Substitutions in a minibinder designed against ribose 5-phosphate isomerase B

The binder covered a surface of ribose 5-phosphate isomerase B where a helix lay beside a β-strand and its adjoining loops. This patch mixed nonpolar side chains with charged ones and offered backbone groups for hydrogen bonding. All structures described here were computer models, and each effect on binding was predicted by scoring them, not measured.

Target sequence: MRIAIASDHGGYHLKAELVDLLTKLGHLCDDLGTHSAEAVDYPDYARIVAQGVAEGAYDRGILVCGTGQGMAITANKVKGVRAAVCQDTYSARMSREHNNANVLCLGGRVLGGGLAADVVKAWLEAGFSGEQRHRRRLGKISALEPK

Starting minibinder, 92 residues: SEEYVRRVRRELYREALRLLRENRDRLDERVLERIAARLMELLARRGFREYLPPVSRAYIGNGVVVFVLPFIDGEGDVHVFRVEVPLEEILR

This is the structural model for those sequences.
Amino acid sequence: MRIAIASDHGGYHLKAELVDLLTKLGHLCDDLGTHSAEAVDYPDYARIVAQGVAEGAYDRGILVCGTGQGMAITANKVKGVRAAVCQDTYSARMSREHNNANVLCLGGRVLGGGLAADVVKAWLEAGFSGEQRHRRRLGKISALEPK
Amino acid sequence: SEEYVRRVRRELYREALRLLRENRDRLDERVLERIAARLMELLARRGFREYLPPVSRAYIGNGVVVFVLPFIDGEGDVHVFRVEVPLEEILR
């Protein structure tokens, strides 16, 4: 898959580990920054990943900050993006199967590298179930988006 | 507009393919950087500016050449101009 990944300074080290993982799994992974541990504003990075996913440049986005929350809040402002903060493999799978999430948000101060790797793998392996009840609910979410 | 951006994306693909074919015997890092610079000049002529901080890159992986060109339009909207050209199209 074509995957965009980005972080702020709080997620920088975890992002570096995940870039290595995604490459070893055979994905085309574009690391869109940040590229050092110096402080930056996470919305700038969430914006580029979310826009890339919304426009079809990437199949999936992964965003890492201290908790993942700011990344998800920002990414969800972009029309067509469904960003989910996941801290375990079950919620990661469900965010795909039920919610068709296209951006995964992770907390670099919340998750250790081992769990984060498992969350990412579970999230990328899971697919949207396509059940009518989930499609209906996603339609209601999309109806809240600006025209 | 979304339609304008789509036209620019198609234009970028065609230009990338043309430049890659012209250099198909030597697709090294310096050549890819020069081609990326040409694509960025095209984007500038189409009314876009490079998104800051700069994250533009060019690489070969998994049988494709990839250019990642994050640019911003005159209304402040960010666009990721990602151009992916299969090596088989370049070498044909």
């Amino acid at each position: 898959m074509r995957i965009a990944i980005a972080s702020d300074h709080g997620g920088y080290h975890l992002k570096a580990e995940l870039v290595d993982l995604l490459t070893k799994l055979g994905h085309l992974c574009d690391d869109l920054g940040t590229h050092s541990a110096e402080a930056v504003d996470y919305p700038d990075y969430a914006r580029i990943v979310a826009q890339g996913v919304a426009e079809g440049a990437y199949d999936r986005g992964i965003l890492v900050c201290g908790t993942g929350q700011g990344m998800a809040i920002t990414a969800n402002k972009v029309k067509g993006v469904r960003a989910a903060v996941c801290q375990d493999t079950y919620s990661a799978r469900m965010s795909r199967e039920h919610n068709n999430a296209n951006v995964l948000c992770l907390g670099g101060r919340v998750l250790g590298g081992g769990l984060a790797a498992d969350v990412v793998k579970a999230w990328l392996e899971a697919g949207f179930s396509g059940e009518q009840r989930h499609r209906r609910r996603l339609g209601k979410i999309s109806a809240l988006e600006p025209k | 507009s979304e339609e304008y951006v789509r036209r620019v994306r198609r234009e970028l693909y065609r230009e990338a393919l043309r430049l890659l074919r012209e250099n198909r015997d030597r697709l090294d890092e310096r050549v890819l950087e020069r081609i990326a610079a040409r694509l960025m000049e095209l984007l500038a002529r189409r009314g876009f500016r490079e998104y800051l901080p700069p994250v533009s890159r060019a690489y070969i992986g998994n049988g494709v050449v990839v250019f990642v060109l994050p640019f911003i339009d005159g209304e402040g909207d960010v666009h990721v101009f990602r151009v992916e050209v299969p090596l088989e199209e370049i070498l044909r």

In the starting model, binder V78 and V80, on strand 3, lay against the target helix running from D44 to E55. Binder Y51 and P70 rested on target I48, and binder R9 and R82 formed salt bridges with target E55 and D30, respectively. Each variant was made from the running best, initially this design, and compared with it. All substitutions were in the binder.

The V80W variant scored far below the starting design. Valine at this strand 3 position had nestled against target G52, A57 and Y58 while its backbone hydrogen-bonded to target E55. With tryptophan, the binder could not be placed reliably. Glycine lets a partner approach a helix closely, so there was probably too little room for an indole ring.

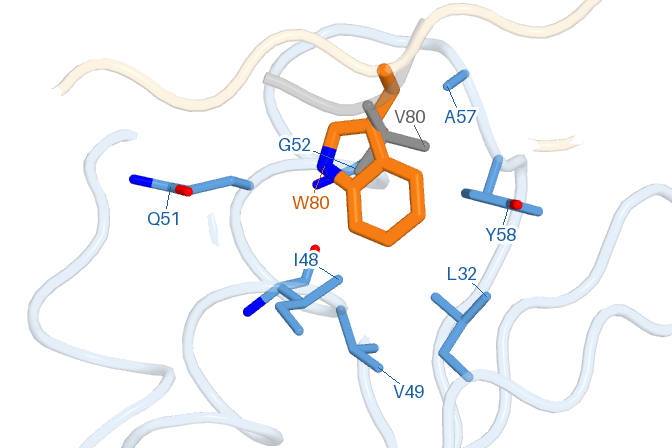
V80W near target G52, A57 and Y58, with the old side chain in gray, the new one in orange and target residues in blue. Throughout, dashed lines are the polar contacts of just the one model drawn; the text counts only contacts that most of the models share.

The loop substitution N62Q was favored by the calculation and gave a new running best. Asparagine had hydrogen-bonded to the backbone of target G26, whereas glutamine bonded to that of H27, and both lay against target L28. The extra methylene may have let the amide reach a better-placed partner.

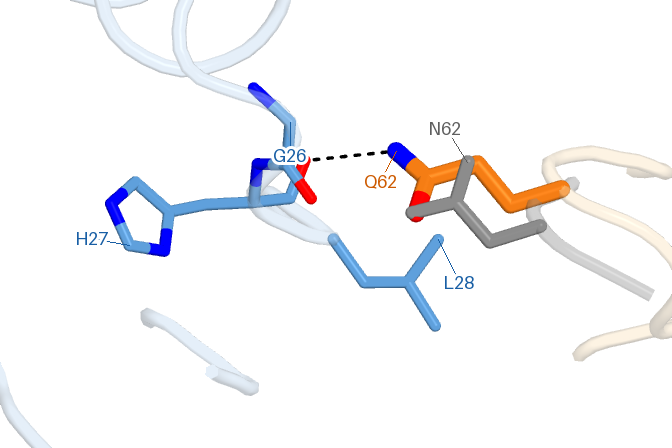
N62Q beside target G26, H27 and L28.

V78L, on strand 3, was expected to enhance affinity and was carried forward. Leucine kept valine's contacts with target R47 and Q51 and also reached I48. Binder Y51 gained packing with target R47, and binder V80 with Q51, although binder L52 left target D44 and binder H79 lost its hydrogen bond to E55. The larger aliphatic group plausibly covered this face of the helix more fully.

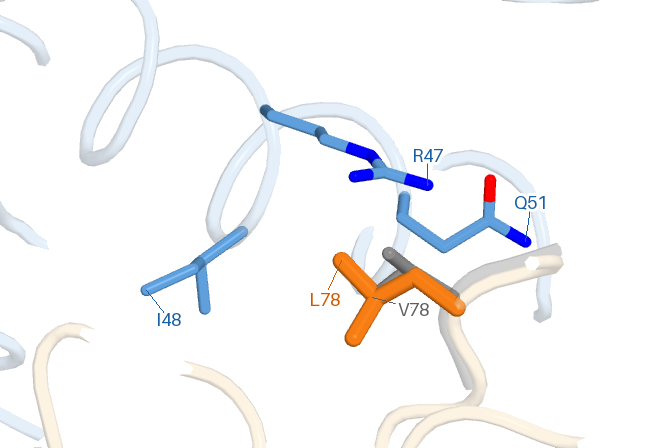
V78L with target R47, I48 and Q51.

The double variant R57H/L78F was far inferior by the score. In its loop, binder residue 57 only grazed the target around D31, whether arginine or histidine. Phenylalanine kept leucine's packing partners and added a backbone hydrogen bond to target Q51, but the bond from the backbone of binder G76 to target R47 disappeared, as did binder V80's contact with Q51. The ring may have displaced the strand, though neither substitution was tested alone.

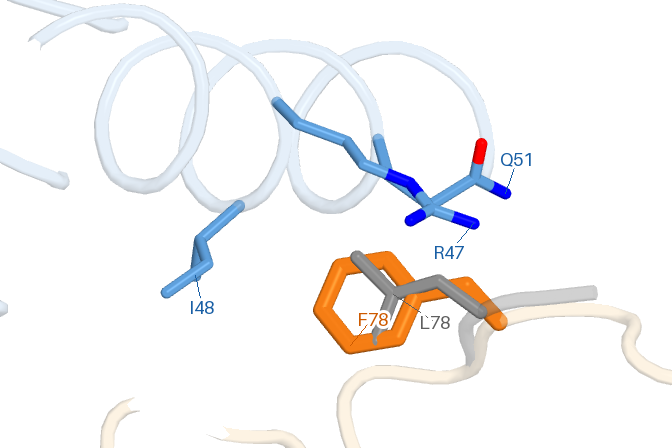
The L78F substitution with target R47, I48 and Q51.

For D77N, also on strand 3, the predicted effect was positive, and the variant became the running best. Aspartate had made no stable contact, and asparagine merely brushed target R47, so the contacts explained little. Removing a negative charge near a surface bearing several acidic residues may have helped.

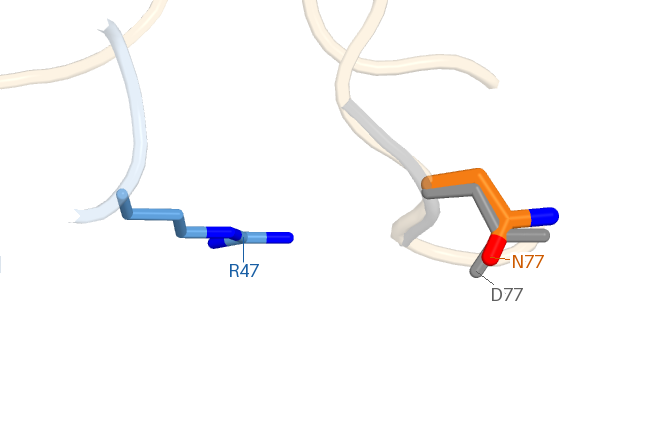
D77N near target R47.

L52I scored about level with the running best and was not kept. Neither isomer engaged the target consistently from this loop position, and the loss of binder R82's contact with target A57 carried no evident cost.

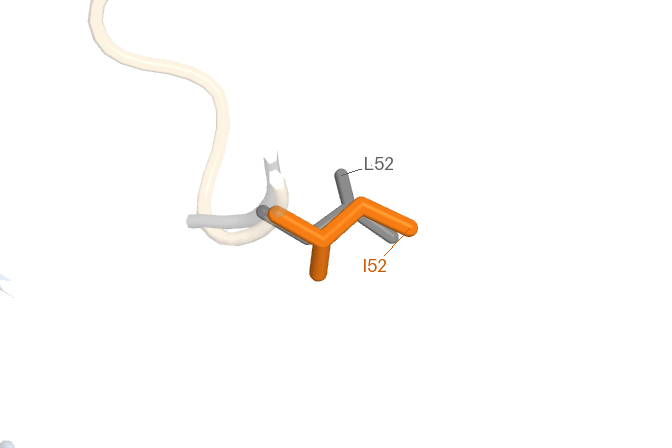
L52I, with no target residue near enough to draw.

The charge reversal E41R, in binder helix 2, left the score essentially unchanged and was set aside. Both side chains lacked a lasting target contact, which probably explained the indifference.

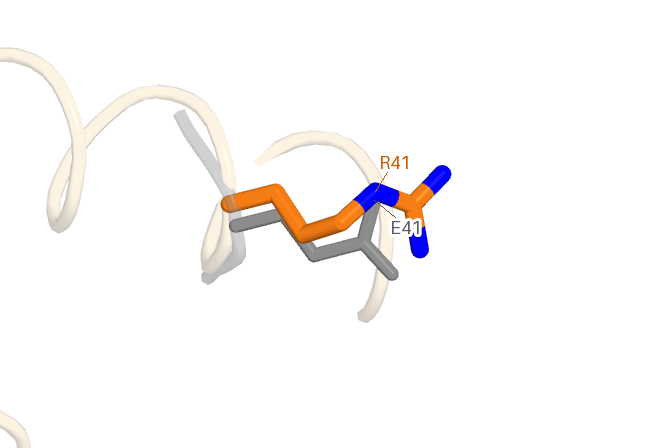
E41R, with no target residue in drawing range.

E84R, on strand 3, was neither favored nor disfavored, so the running best stood. Glutamate had skimmed target R2 and L28, and arginine skimmed only L28. Elsewhere, binder Y51 traded its hydrogen bond to the backbone of target D44 for one to the side chain, and binder L52 replaced P53 against target D44 and Y45, with no net benefit.

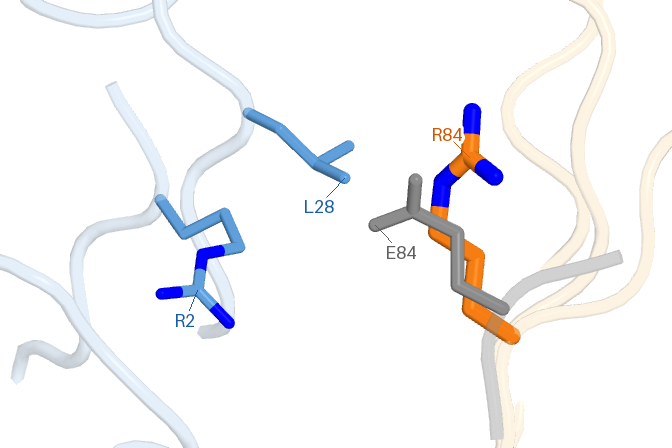
E84R near target R2 and L28.

P53A/V64E had a large negative predicted effect. The loop proline had rested on target D44 and Y45, whereas alanine held no steady contact. On strand 2, valine had packed against target L28, which glutamate hardly reached, and binder Q62 lost its hold on target H27 and L28. New packing by binder L52 on target Y45 and I48 did not compensate. Either a carboxylate beside a leucine or the loss of proline's rigidity could have been responsible.

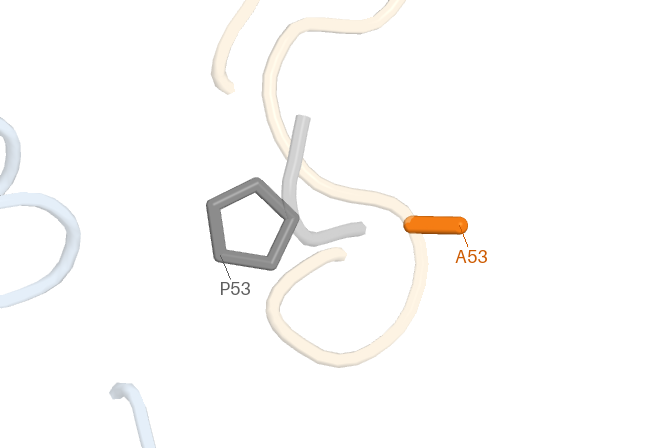
P53A, with the old binder laid onto the new pose and no target residue close enough to draw.

G61M, on strand 1, was expected to leave affinity about the same and was not retained. Methionine lay against target L28 and C29, where glycine had scarcely met L28. Binder Y51 and P53 meanwhile lost packing with target D44, and binder L52 gained it with Y45 and I48. Added contact at position 61 thus brought no overall advantage.

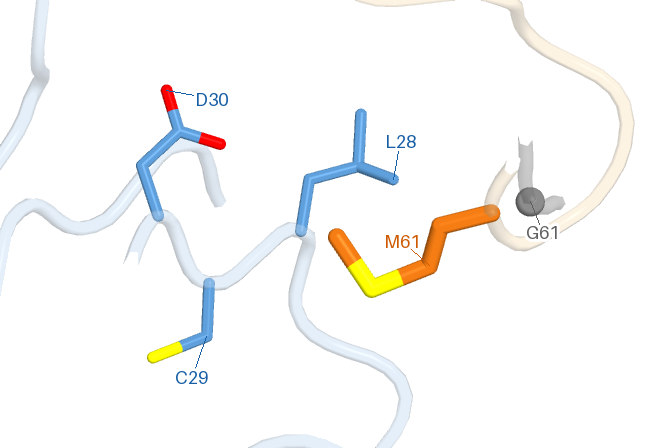
G61M beside target L28, C29 and D30.

With Y4R, in helix 1, the predicted effect was neutral, and tyrosine stayed. Neither residue made a persistent target contact, and a new contact between binder Q62 and target G26 made no apparent difference.

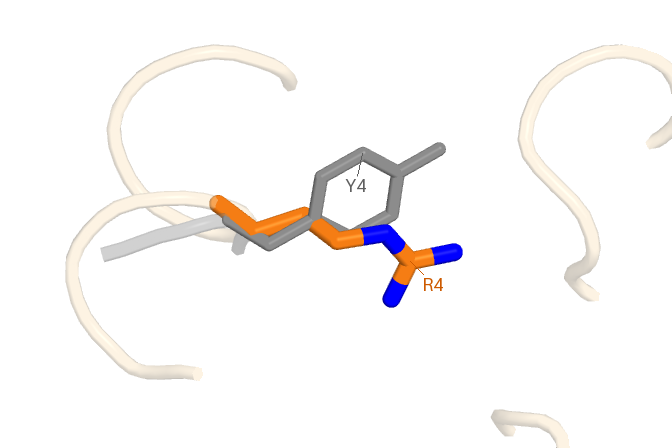
Y4R, with no target residue close enough to be shown.

The reversion L78V scored far below the running best. Valine still met target R47 and Q51 but fell short of I48. Binder Y51 lost its hydrogen bond to the backbone of target D44, and binder P53 its packing there, although binder H79 regained its bond to target E55 and binder V80 reached I48. This again suggested that valine was too small for the site.

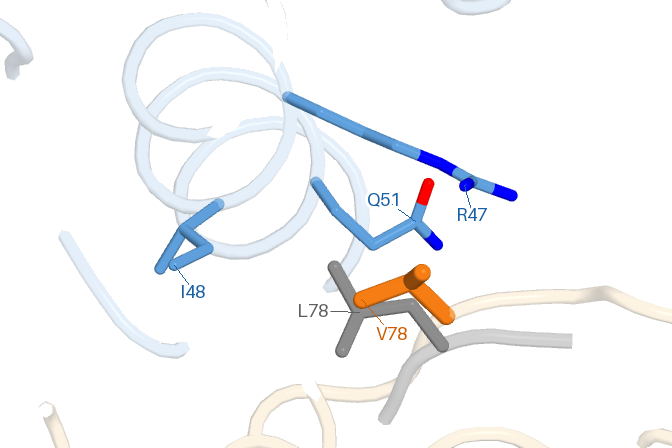
L78V with target R47, I48 and Q51.

The calculation strongly disfavored R82N. From strand 3, arginine had formed a salt bridge with target D30 and lain along target R2, A57 and Y58, despite the like charge of R2. Asparagine kept only the A57 contact, and binder V64 and V68 came away from target L28 and D30, respectively. Arginine's reach and charge probably both mattered.

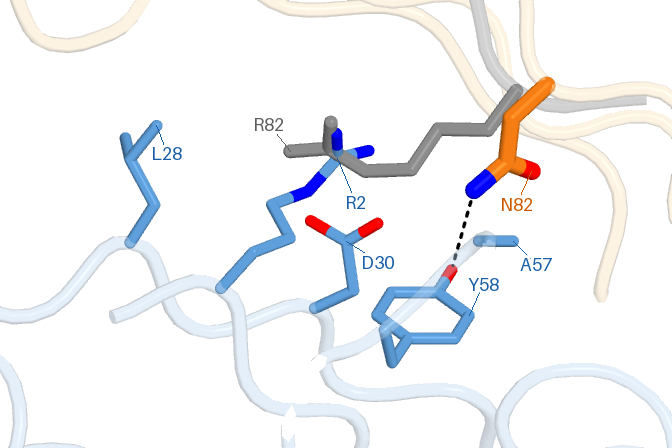
R82N among target R2, D30, A57 and Y58.

R82D was expected to reduce affinity greatly. The modelling produced no trustworthy bound arrangement, so new contacts could not be assigned. A short acidic side chain would presumably forfeit arginine's packing and turn attraction to target D30 into repulsion.

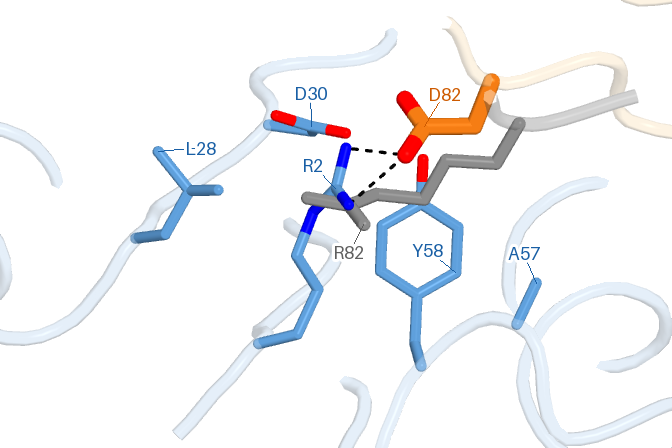
R82D among target R2, D30, A57 and Y58.

V80K was far inferior to the running best by the score. Valine had sat against target Q51 and G52, with its backbone bonded to target E55, but the lysine variant's position on the target was uncertain. Together with V80W, this suggested a tight site unsuited to long or bulky side chains, with burial of a charge a possible further cost.

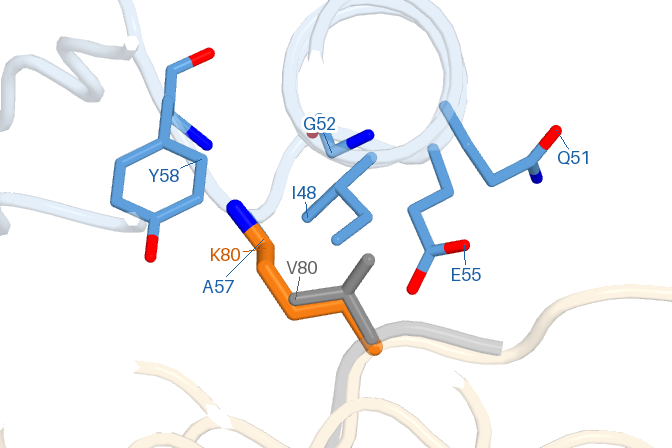
V80K laid onto the earlier design's pose, near target Q51, G52 and E55.

The predicted effect of L78D was negative. Aspartate formed a salt bridge with target R47, still touched I48 and Q51, and added a backbone hydrogen bond to Q51. However, binder G76 lost its backbone bond to target R47, and binder R82 its contact with target A57. The ion pair may not have repaid the cost of stripping water from a carboxylate and giving up leucine's nonpolar surface.

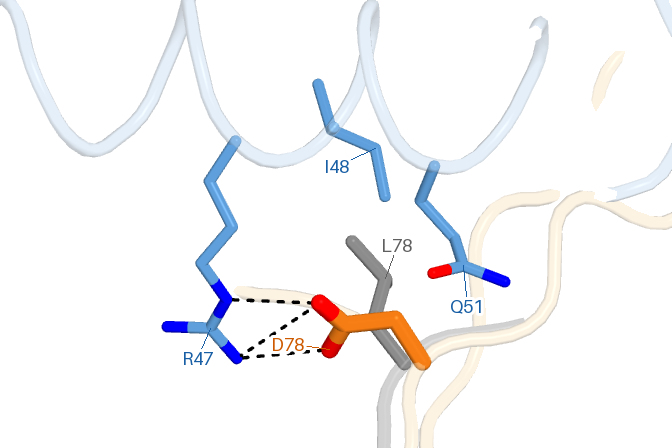
L78D with target R47, I48 and Q51.

Y59K/L78I scored above the running best and replaced it. On strand 1, tyrosine had touched and hydrogen-bonded to target D30, whereas lysine formed a salt bridge with D30 and bonded to the backbone of target C29. Isoleucine kept contact with target R47 and Q51 but not I48. Binder Y51 now hydrogen-bonded to the side chains of target D44 and R47, giving up its packing on them and its bond to the D44 backbone, while binder L52 met target Y45. The new charge pair was a plausible source of the gain, but the substitutions were not tested separately.

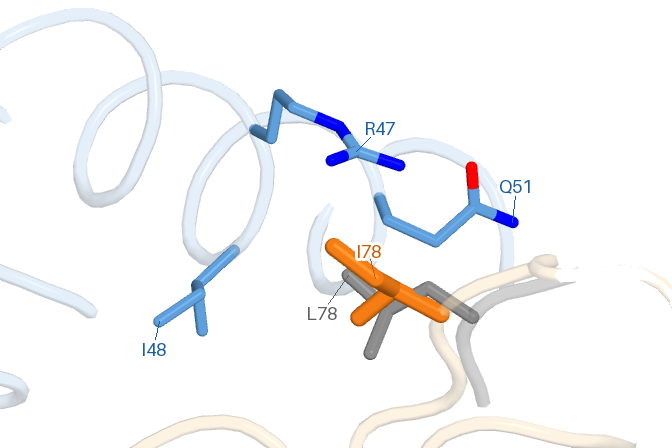
The L78I substitution with target R47, I48 and Q51.

That variant was the best design overall. It carried Y59K/N62Q/D77N/V78I relative to the start, scored far above it, and had a confidently predicted interface.

Final sequence: SEEYVRRVRRELYREALRLLRENRDRLDERVLERIAARLMELLARRGFREYLPPVSRAKIGQGVVVFVLPFIDGEGNIHVFRVEVPLEEILR

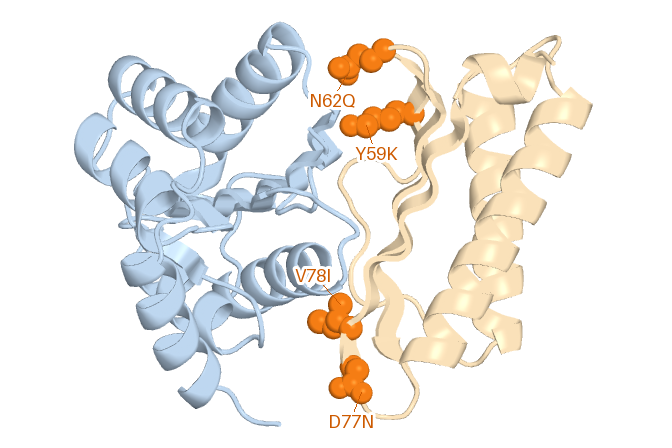
The whole final complex, with the target in pale blue, the binder in pale orange and side chains that differ from the start as orange spheres.

Overall, the predictions favored an interface carried by binder strand 3. They called for a compact nonpolar residue, valine, at position 80 over target G52, and a long, positive arginine at 82 reaching target D30. At 78, against target R47 and Q51, they favored a medium-sized aliphatic residue: leucine, or isoleucine when accompanied by a lysine at 59 that also paired with D30. Glutamine at 62, bonding to the target backbone, and neutral asparagine at 77 were each preferred, while the changes tried at binder positions 4, 41, 52, 61 and 84 mattered little. The calculations argued against tryptophan or lysine at 80, short polar or acidic residues at 82, valine or aspartate at 78, and the combinations R57H/L78F and P53A/V64E.